Sequence variants of a minibinder against the ATP-cone domain of NrdR

The target was the ATP-cone domain of the transcriptional repressor NrdR from Akkermansia muciniphila. Its binding site was a largely helical surface, with aliphatic and aromatic side chains bordered by charged residues and loops.

Target sequence: LRVVKRDNLREALNREKILRGLVKACEKRPVSMDRLDRAVEEIISELHRDHLREVPSSEIGKKVIEKLYAIDPVAYIRYVSVYRQFSNVEE

Starting binder, 94 residues: GGYGPANIDRADSGESAEWRSADAALLLRVLFAVIKAVARRDGDEATLARVLEYERQYEEASRNLSGRALFRHNLRLAGKVLELFDRVEPYLDQ

The two are predicted to dock like this:
């Protein structure tokens, strides 16, 4: 399964990228590494089920956000609020 | 980087605008749910009243605004609700 990035370049689906995002979002939260590992496997399984050969990177991000909310809504809030940079997105 | 936050610098104009608008609305809904739950758990009527008023403003904006105007409103509102969240966050796990 390949990831299609916004610049139309392709890369292999990277489990470590997904895991690192979840770990960072759950920093200082009472969430075990075992739960995060299971969440990564759930995300990967869903991506393989929902996509044949390629998946947009935005869809992976949406799955991560959805899974993070199920894991710990506070971690979700931290994740989205830290990484929403809205400076100069106006057109 | 990852697939989440590390990708915000690569936003395309049309697709990114829609994605960020949905993020603001979802963030607000999650914030409302978390703050209400904590305020009710703790009997904090003042915080509950404040978050309910923010929720009313969210609902009114959703009825009266659309597109970029709604996005900007929800972004400003999220900032205010995050300030309220910051005040309750130290007590979330107590």
């Amino acid at each position: 399964l390949r990831v299609v990035k916004r610049d139309n370049l392709r890369e292999a689906l990277n489990r470590e990228k997904i895991l690192r995002g979840l770990v960072k979002a759950c920093e200082k939260r009472p969430v075990s590494m075992d739960r995060l590992d299971r969440a990564v496997e759930e995300i990967i399984s869903e991506l393989h089920r929902d996509h044949l050969r390629e998946v947009p990177s935005s869809e992976i991000g949406k799955k991560v956000i959805e899974k993070l909310y199920a894991i710990d809504p506070v971690a979700y809030i931290r994740y989205v609020s830290v990484y929403r940079q809205f400076s100069n997105v106006e057109e | 980087g990852g697939y989440g936050p590390a990708n915000i610098d690569r936003a395309d104009s049309g697709e990114s605008a829609e994605w960020r608008s949905a993020d603001a609305a979802l963030l607000l809904r999650v914030l409302f749910a978390v703050i209400k739950a904590v305020a009710r758990r703790d009997g904090d009527e003042a915080t509950l009243a404040r978050v309910l008023e923010y929720e009313r403003q969210y609902e009114e904006a959703s009825r009266n605004l659309s597109g970029r105007a709604l996005f900007r409103h929800n972004l400003r509102l999220a900032g205010k609700v995050l300030e309220l969240f910051d005040r309750v966050e130290p007590y979330l796990d107590q």

All structures and effects on binding were computed by a predictive model, and none was measured. Each trial changed the binder that ranked best at the time, called the template, and was compared with it.

1. Changing Asp9 to Phe, Leu26 to His and Leu92 to Val together sent computed binding sharply up. Binder Phe9 reached target Ile65 and Val80, whereas the aspartate had no stable partner. His26, in the binder's first helix, added a hydrogen bond to the existing contact with target Tyr76, and binder Val92 stayed against target Val74. The individual contributions were not separated, and all three changes entered the template.

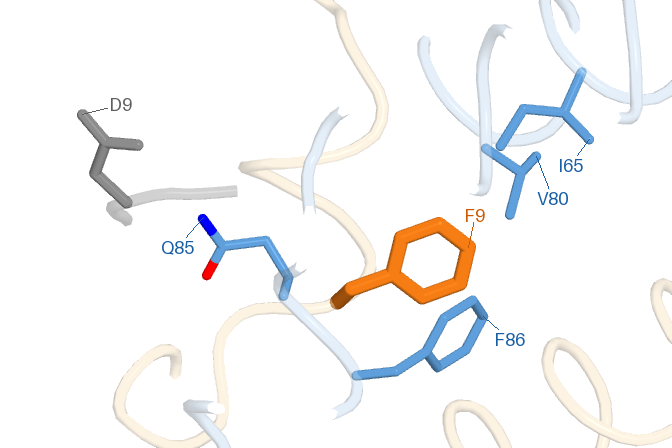
Asp9 to Phe near target Ile65 and Val80, with the old binder overlaid on the new pose (old side chain gray, new orange, target residues blue). The close-ups each come from a single predicted structure, whose polar contacts are dashed; the description keeps to bonds found in a majority of the models.

2. With Phe9 to Gln, computed binding held level. This loop position exchanged target Ile65 and Val80 for target Tyr83, suggesting that an aromatic ring was not essential here. The template kept Phe9.

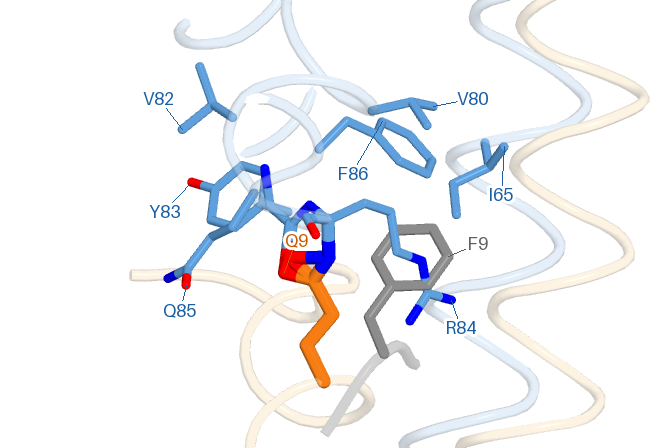
Phe9 to Gln, with target Ile65, Val80 and Tyr83.

3. Leu27 to Met brought computed binding far down. From the first helix, the leucine had rested against target Ile77, Val80 and Phe86. The variant could not be placed reliably, so a preference for branched leucine over flexible methionine remained an inference. Leu27 was retained.

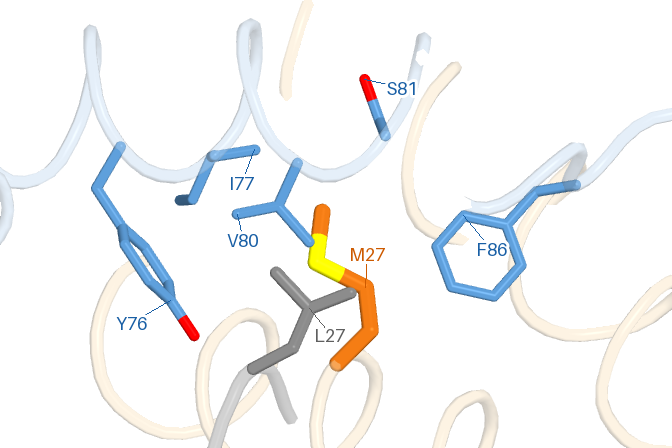
Leu27 to Met, with target Ile77, Val80 and Phe86.

4. After Asp23 to Leu, computed binding went up substantially. The aspartate, also in the first helix, had made no lasting contact, but leucine met target Val80. The binder shifted, and its Asn7 and Phe9 reached target Tyr83 and Val89, respectively. A nonpolar side chain probably suited the valine surface better than a carboxylate, which is costly to remove from water. This variant became the template.

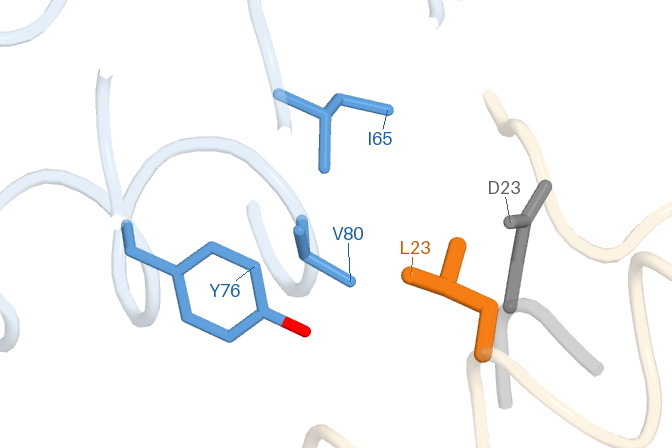
Asp23 to Leu, with target Ile65, Tyr76 and Val80.

5. Arg10 to His, Ser13 to Tyr and Trp19 to Gln jointly drove computed binding far down. In a shifted pose, binder position 10 moved from target Val89 to Tyr83, and binder Tyr13 only grazed target Lys62. Gln19, in the binder's first helix, lost the tryptophan's contacts with target Lys62 and Ile65. Losing that broad ring may have mattered, but its effect was not isolated. None of the changes was kept.

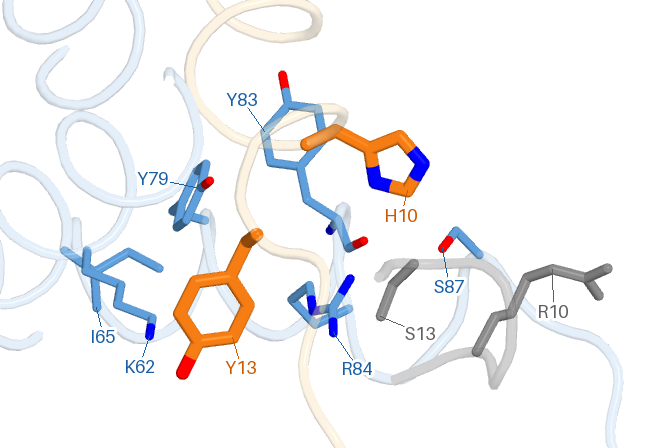
Arg10 to His and Ser13 to Tyr near target Lys62 and Tyr83, with the old binder overlaid on the new pose.

6. Glu15 to Asp took computed binding down. The shorter loop residue kept the salt bridge to target Lys62 and added a hydrogen bond to target Ser58, but binder residues 7, 9 and 10 lost contacts with target Tyr83 or Val89. Those losses may have outweighed the added bond, and the template stood.

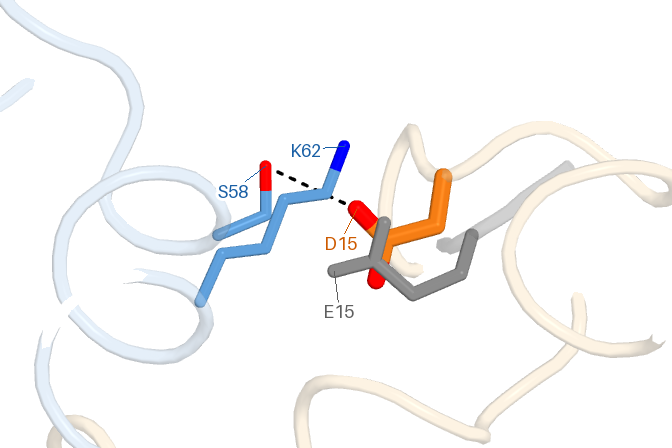
Glu15 to Asp, with target Ser58 and Lys62.

7. When Val30 to Leu, Leu31 to Ala and Val34 to Thr were combined, computed binding went down steeply. All three original first-helix residues had touched target Ile77, Val34 only lightly, and binder Val30 had also met target Tyr69 and Tyr76. The modelled placement was too uncertain to interpret, although a disturbed hydrophobic fit was plausible. The changes were discarded.

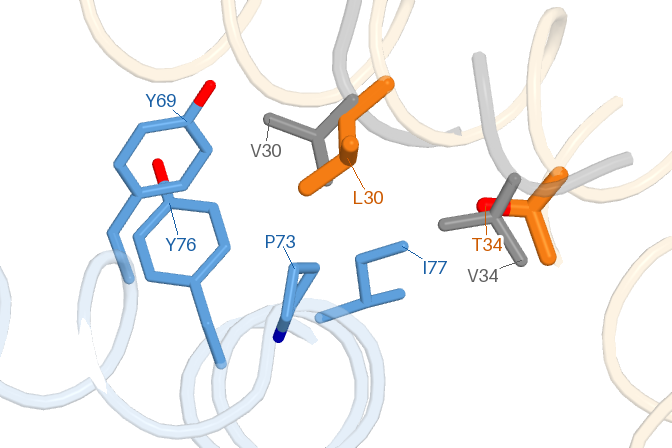
Val30 to Leu and Val34 to Thr, with target Tyr69, Pro73, Tyr76 and Ile77.

8. With Asn7 to Val, Leu82 to Arg and Glu89 to Pro, computed binding went far down. Binder position 7 lost target Tyr83. In the binder's third helix, Arg82 hydrogen-bonded to target Ser81 in place of leucine's packing against target Ser81, Arg84 and Phe86. Proline removed the salt bridge to target Arg78 and may have strained the helix. No single change could be blamed, and none was carried forward.

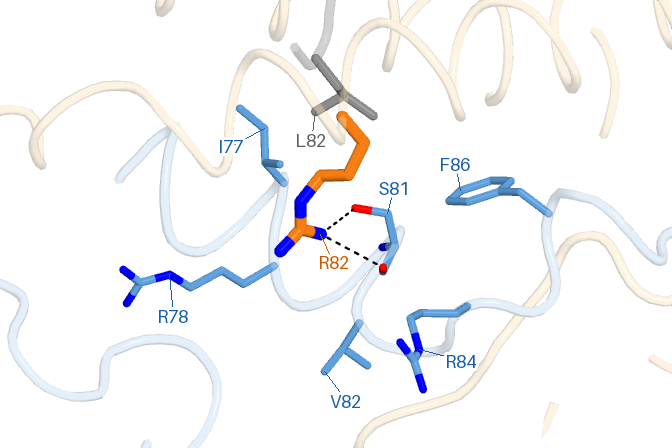
Leu82 to Arg, with target Ser81, Arg84 and Phe86.

9. Tyr3 to Phe moved computed binding down. The loop tyrosine had lain against target Val3, Lys17, Ile18 and Ile60, hydrogen-bonding to target Glu11 and the backbone of target Asn14. Phenylalanine held none of these contacts and the pose shifted, suggesting that the hydroxyl helped seat the ring. The template kept Tyr3.

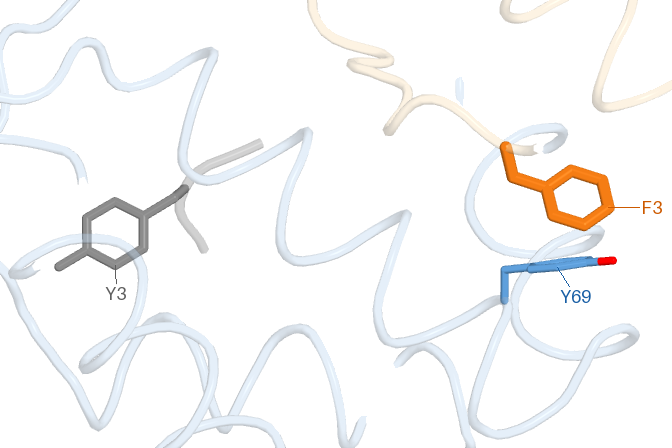
Tyr3 to Phe, with target Tyr69 and the old binder overlaid on the new pose.

10. On changing Ala11 to Met, computed binding went down. The loop alanine had brushed target Val89 and Glu91, whereas methionine found no stable partner. Neighbouring contacts with target Tyr83 and Val89 were lost, and binder Arg10 approached the like-charged target Arg6. The added bulk may have rearranged the loop, and Ala11 was retained.

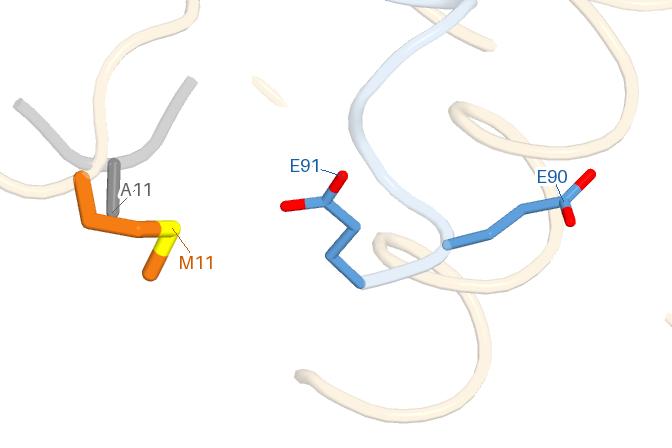
Ala11 to Met, with target Glu90 and Glu91.

11. Arg68 to Met left computed binding about the same. In the third helix, methionine lay against target Glu90, which arginine had only skimmed. Elsewhere, binder Asp86 gained a salt bridge to target Arg78, while binder Phe9 and Arg10 lost target Val89. These differences may have cancelled, and the template stood.

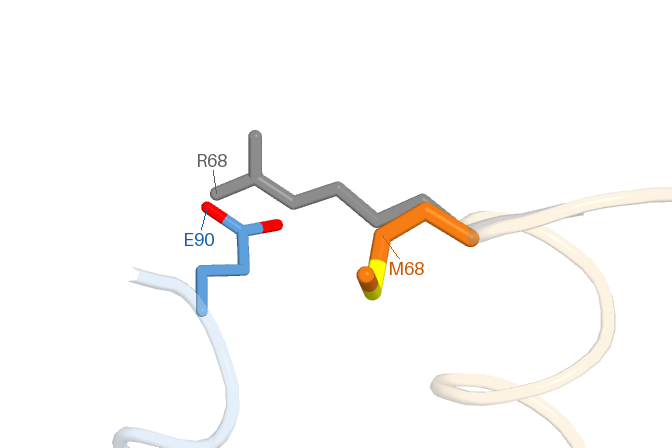
Arg68 to Met, with target Glu90.

12. Asp93 to Asn made little difference to computed binding. Near the binder's C terminus, a hydrogen bond replaced the salt bridge to target Arg29, and contact with target Pro30 persisted. A neutral polar group appeared sufficient, though the template kept Asp93.

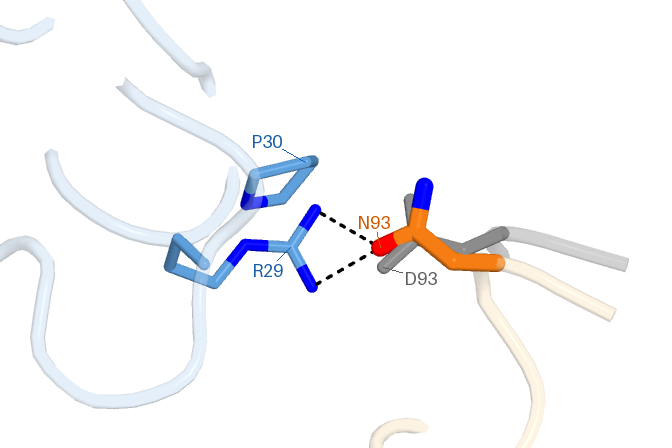
Asp93 to Asn, with target Arg29 and Pro30.

13. After Asp12 to Pro, computed binding went down. Neither residue steadily touched the target, but binder Tyr3 lost its hydrogen bonds to target Glu11 and Asn14, and binder Pro5 moved against target Tyr79, Val80 and Tyr83. Proline's restricted backbone may have redirected the loop. The change was dropped.

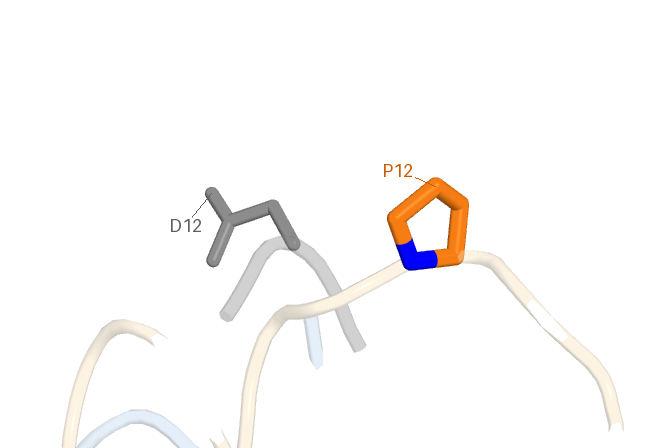
Asp12 to Pro, with the old binder overlaid on the new pose and no target residue nearby.

14. With Leu75 to Ile, computed binding was essentially unchanged. Both isomers contacted target Phe86 and Val89 from the third helix, so this hydrophobic patch seemed to accept either branching pattern. Leu75 stayed in the template.

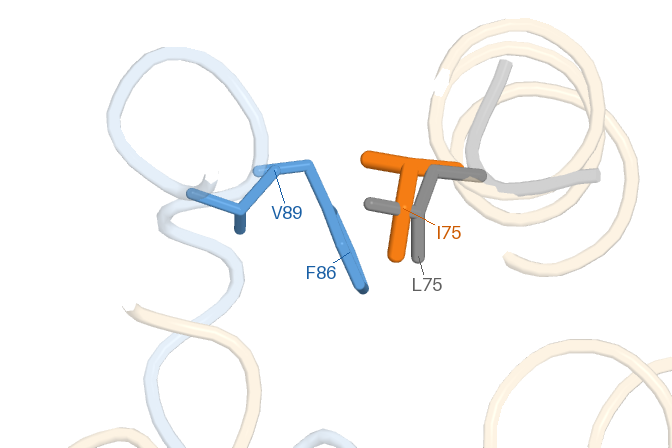
Leu75 to Ile, with target Phe86 and Val89.

15. Tyr3 to Arg sent computed binding sharply down. Arginine kept none of the tyrosine's contacts, the binder shifted, and its Phe9 lost target Val80 and Phe86. A positive charge probably fitted poorly at a largely nonpolar site beside target Lys17. The change was not kept.

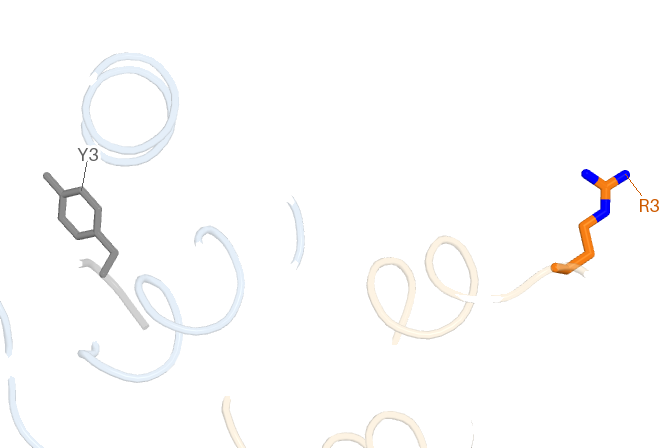
Tyr3 to Arg, with the old binder overlaid on the new pose and no target residue in range.

16. On changing Glu15 to Tyr, computed binding went up. Tyrosine gave up the salt bridge to target Lys62, instead lying against that lysine and target Ser58 and hydrogen-bonding to the serine's backbone. Binder Ile8 and Leu23 also reached target Tyr79 and Tyr76, respectively. Since aspartate had made polar bonds to the same serine and lysine without benefit, the ring's packing was a plausible advantage. Tyr15 entered the template.

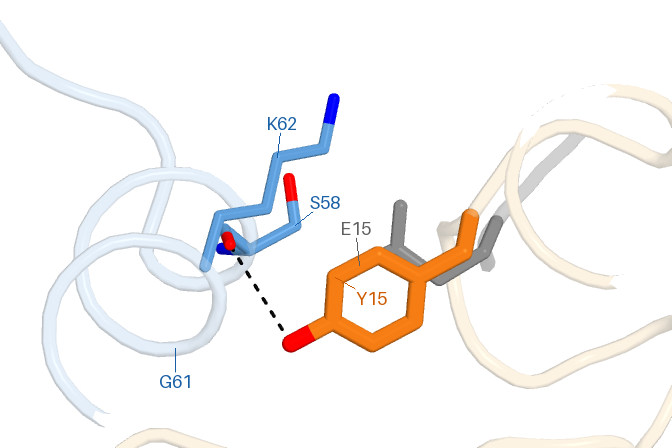
Glu15 to Tyr, with target Ser58, Gly61 and Lys62.

17. Ala6 to Ser left computed binding level. Either small loop residue touched target Tyr83, and the loss of nearby contacts, including a backbone hydrogen bond between binder Ala11 and target Val89, carried no evident cost. The template kept Ala6.

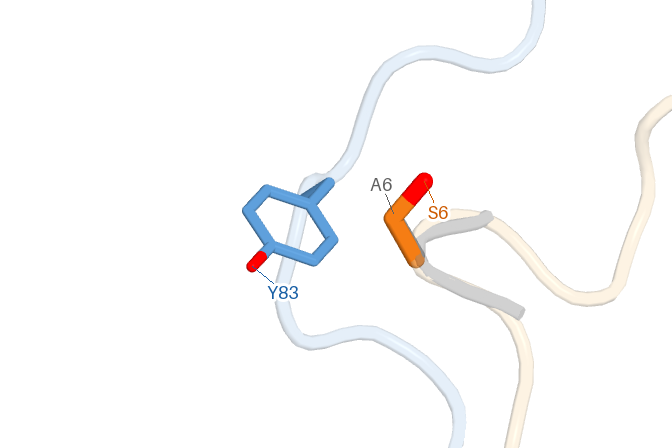
Ala6 to Ser, with target Tyr83.

18. After Tyr3 to Leu, computed binding stayed about the same. Leucine made no stable contact, forfeiting the tyrosine's packing and hydrogen bonds, and binder Tyr15 lost its bond to target Ser58. The contacts did not explain why leucine was tolerated when phenylalanine and arginine were not, although those had been tested on an earlier template. Tyr3 was retained.

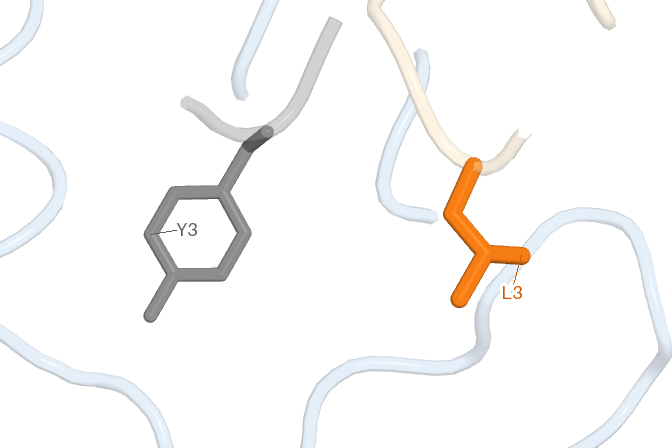
Tyr3 to Leu, with the old binder overlaid on the new pose and no target residue close enough to draw.

The best design came from trial 16 and carried Asp9 to Phe, Glu15 to Tyr, Asp23 to Leu, Leu26 to His and Leu92 to Val. Its computed binding was far above that of the start, and its interface was predicted with confidence.

Final binder: GGYGPANIFRADSGYSAEWRSALAAHLLRVLFAVIKAVARRDGDEATLARVLEYERQYEEASRNLSGRALFRHNLRLAGKVLELFDRVEPYVDQ

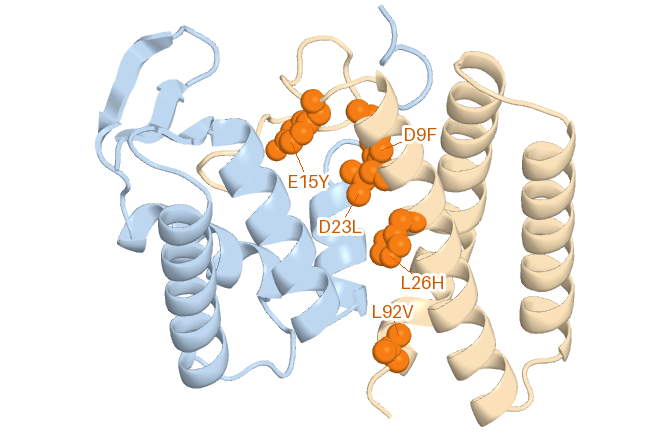
The final complex, with the target pale blue, the binder pale orange and side chains differing from the start as orange spheres.

Overall, the predictions favored a hydrophobic first helix, with binder Leu23, Leu27, Val30 and Leu31 covering the patch around target Tyr76, Ile77 and Val80, accompanied by binder Trp19 and His26. In the third helix, nonpolar binder residues 75, 82 and 85 covered target Val74, Ile77, Phe86 and Val89, with leucine or isoleucine serving at 75. Binder Asp86, Glu89 and Asp93 paired with target arginines, although the charge at 93 was dispensable.

In the binder's long loop, the predictions favored tyrosine over either acid at position 15 and accepted tyrosine or leucine at 3. They disfavored phenylalanine or arginine at 3, methionine at 11 and proline at 12. In the helices, they argued against aspartate at 23, methionine at 27, and the combined changes that removed Trp19, reshaped the face against target Ile77, or put arginine and proline into the third helix.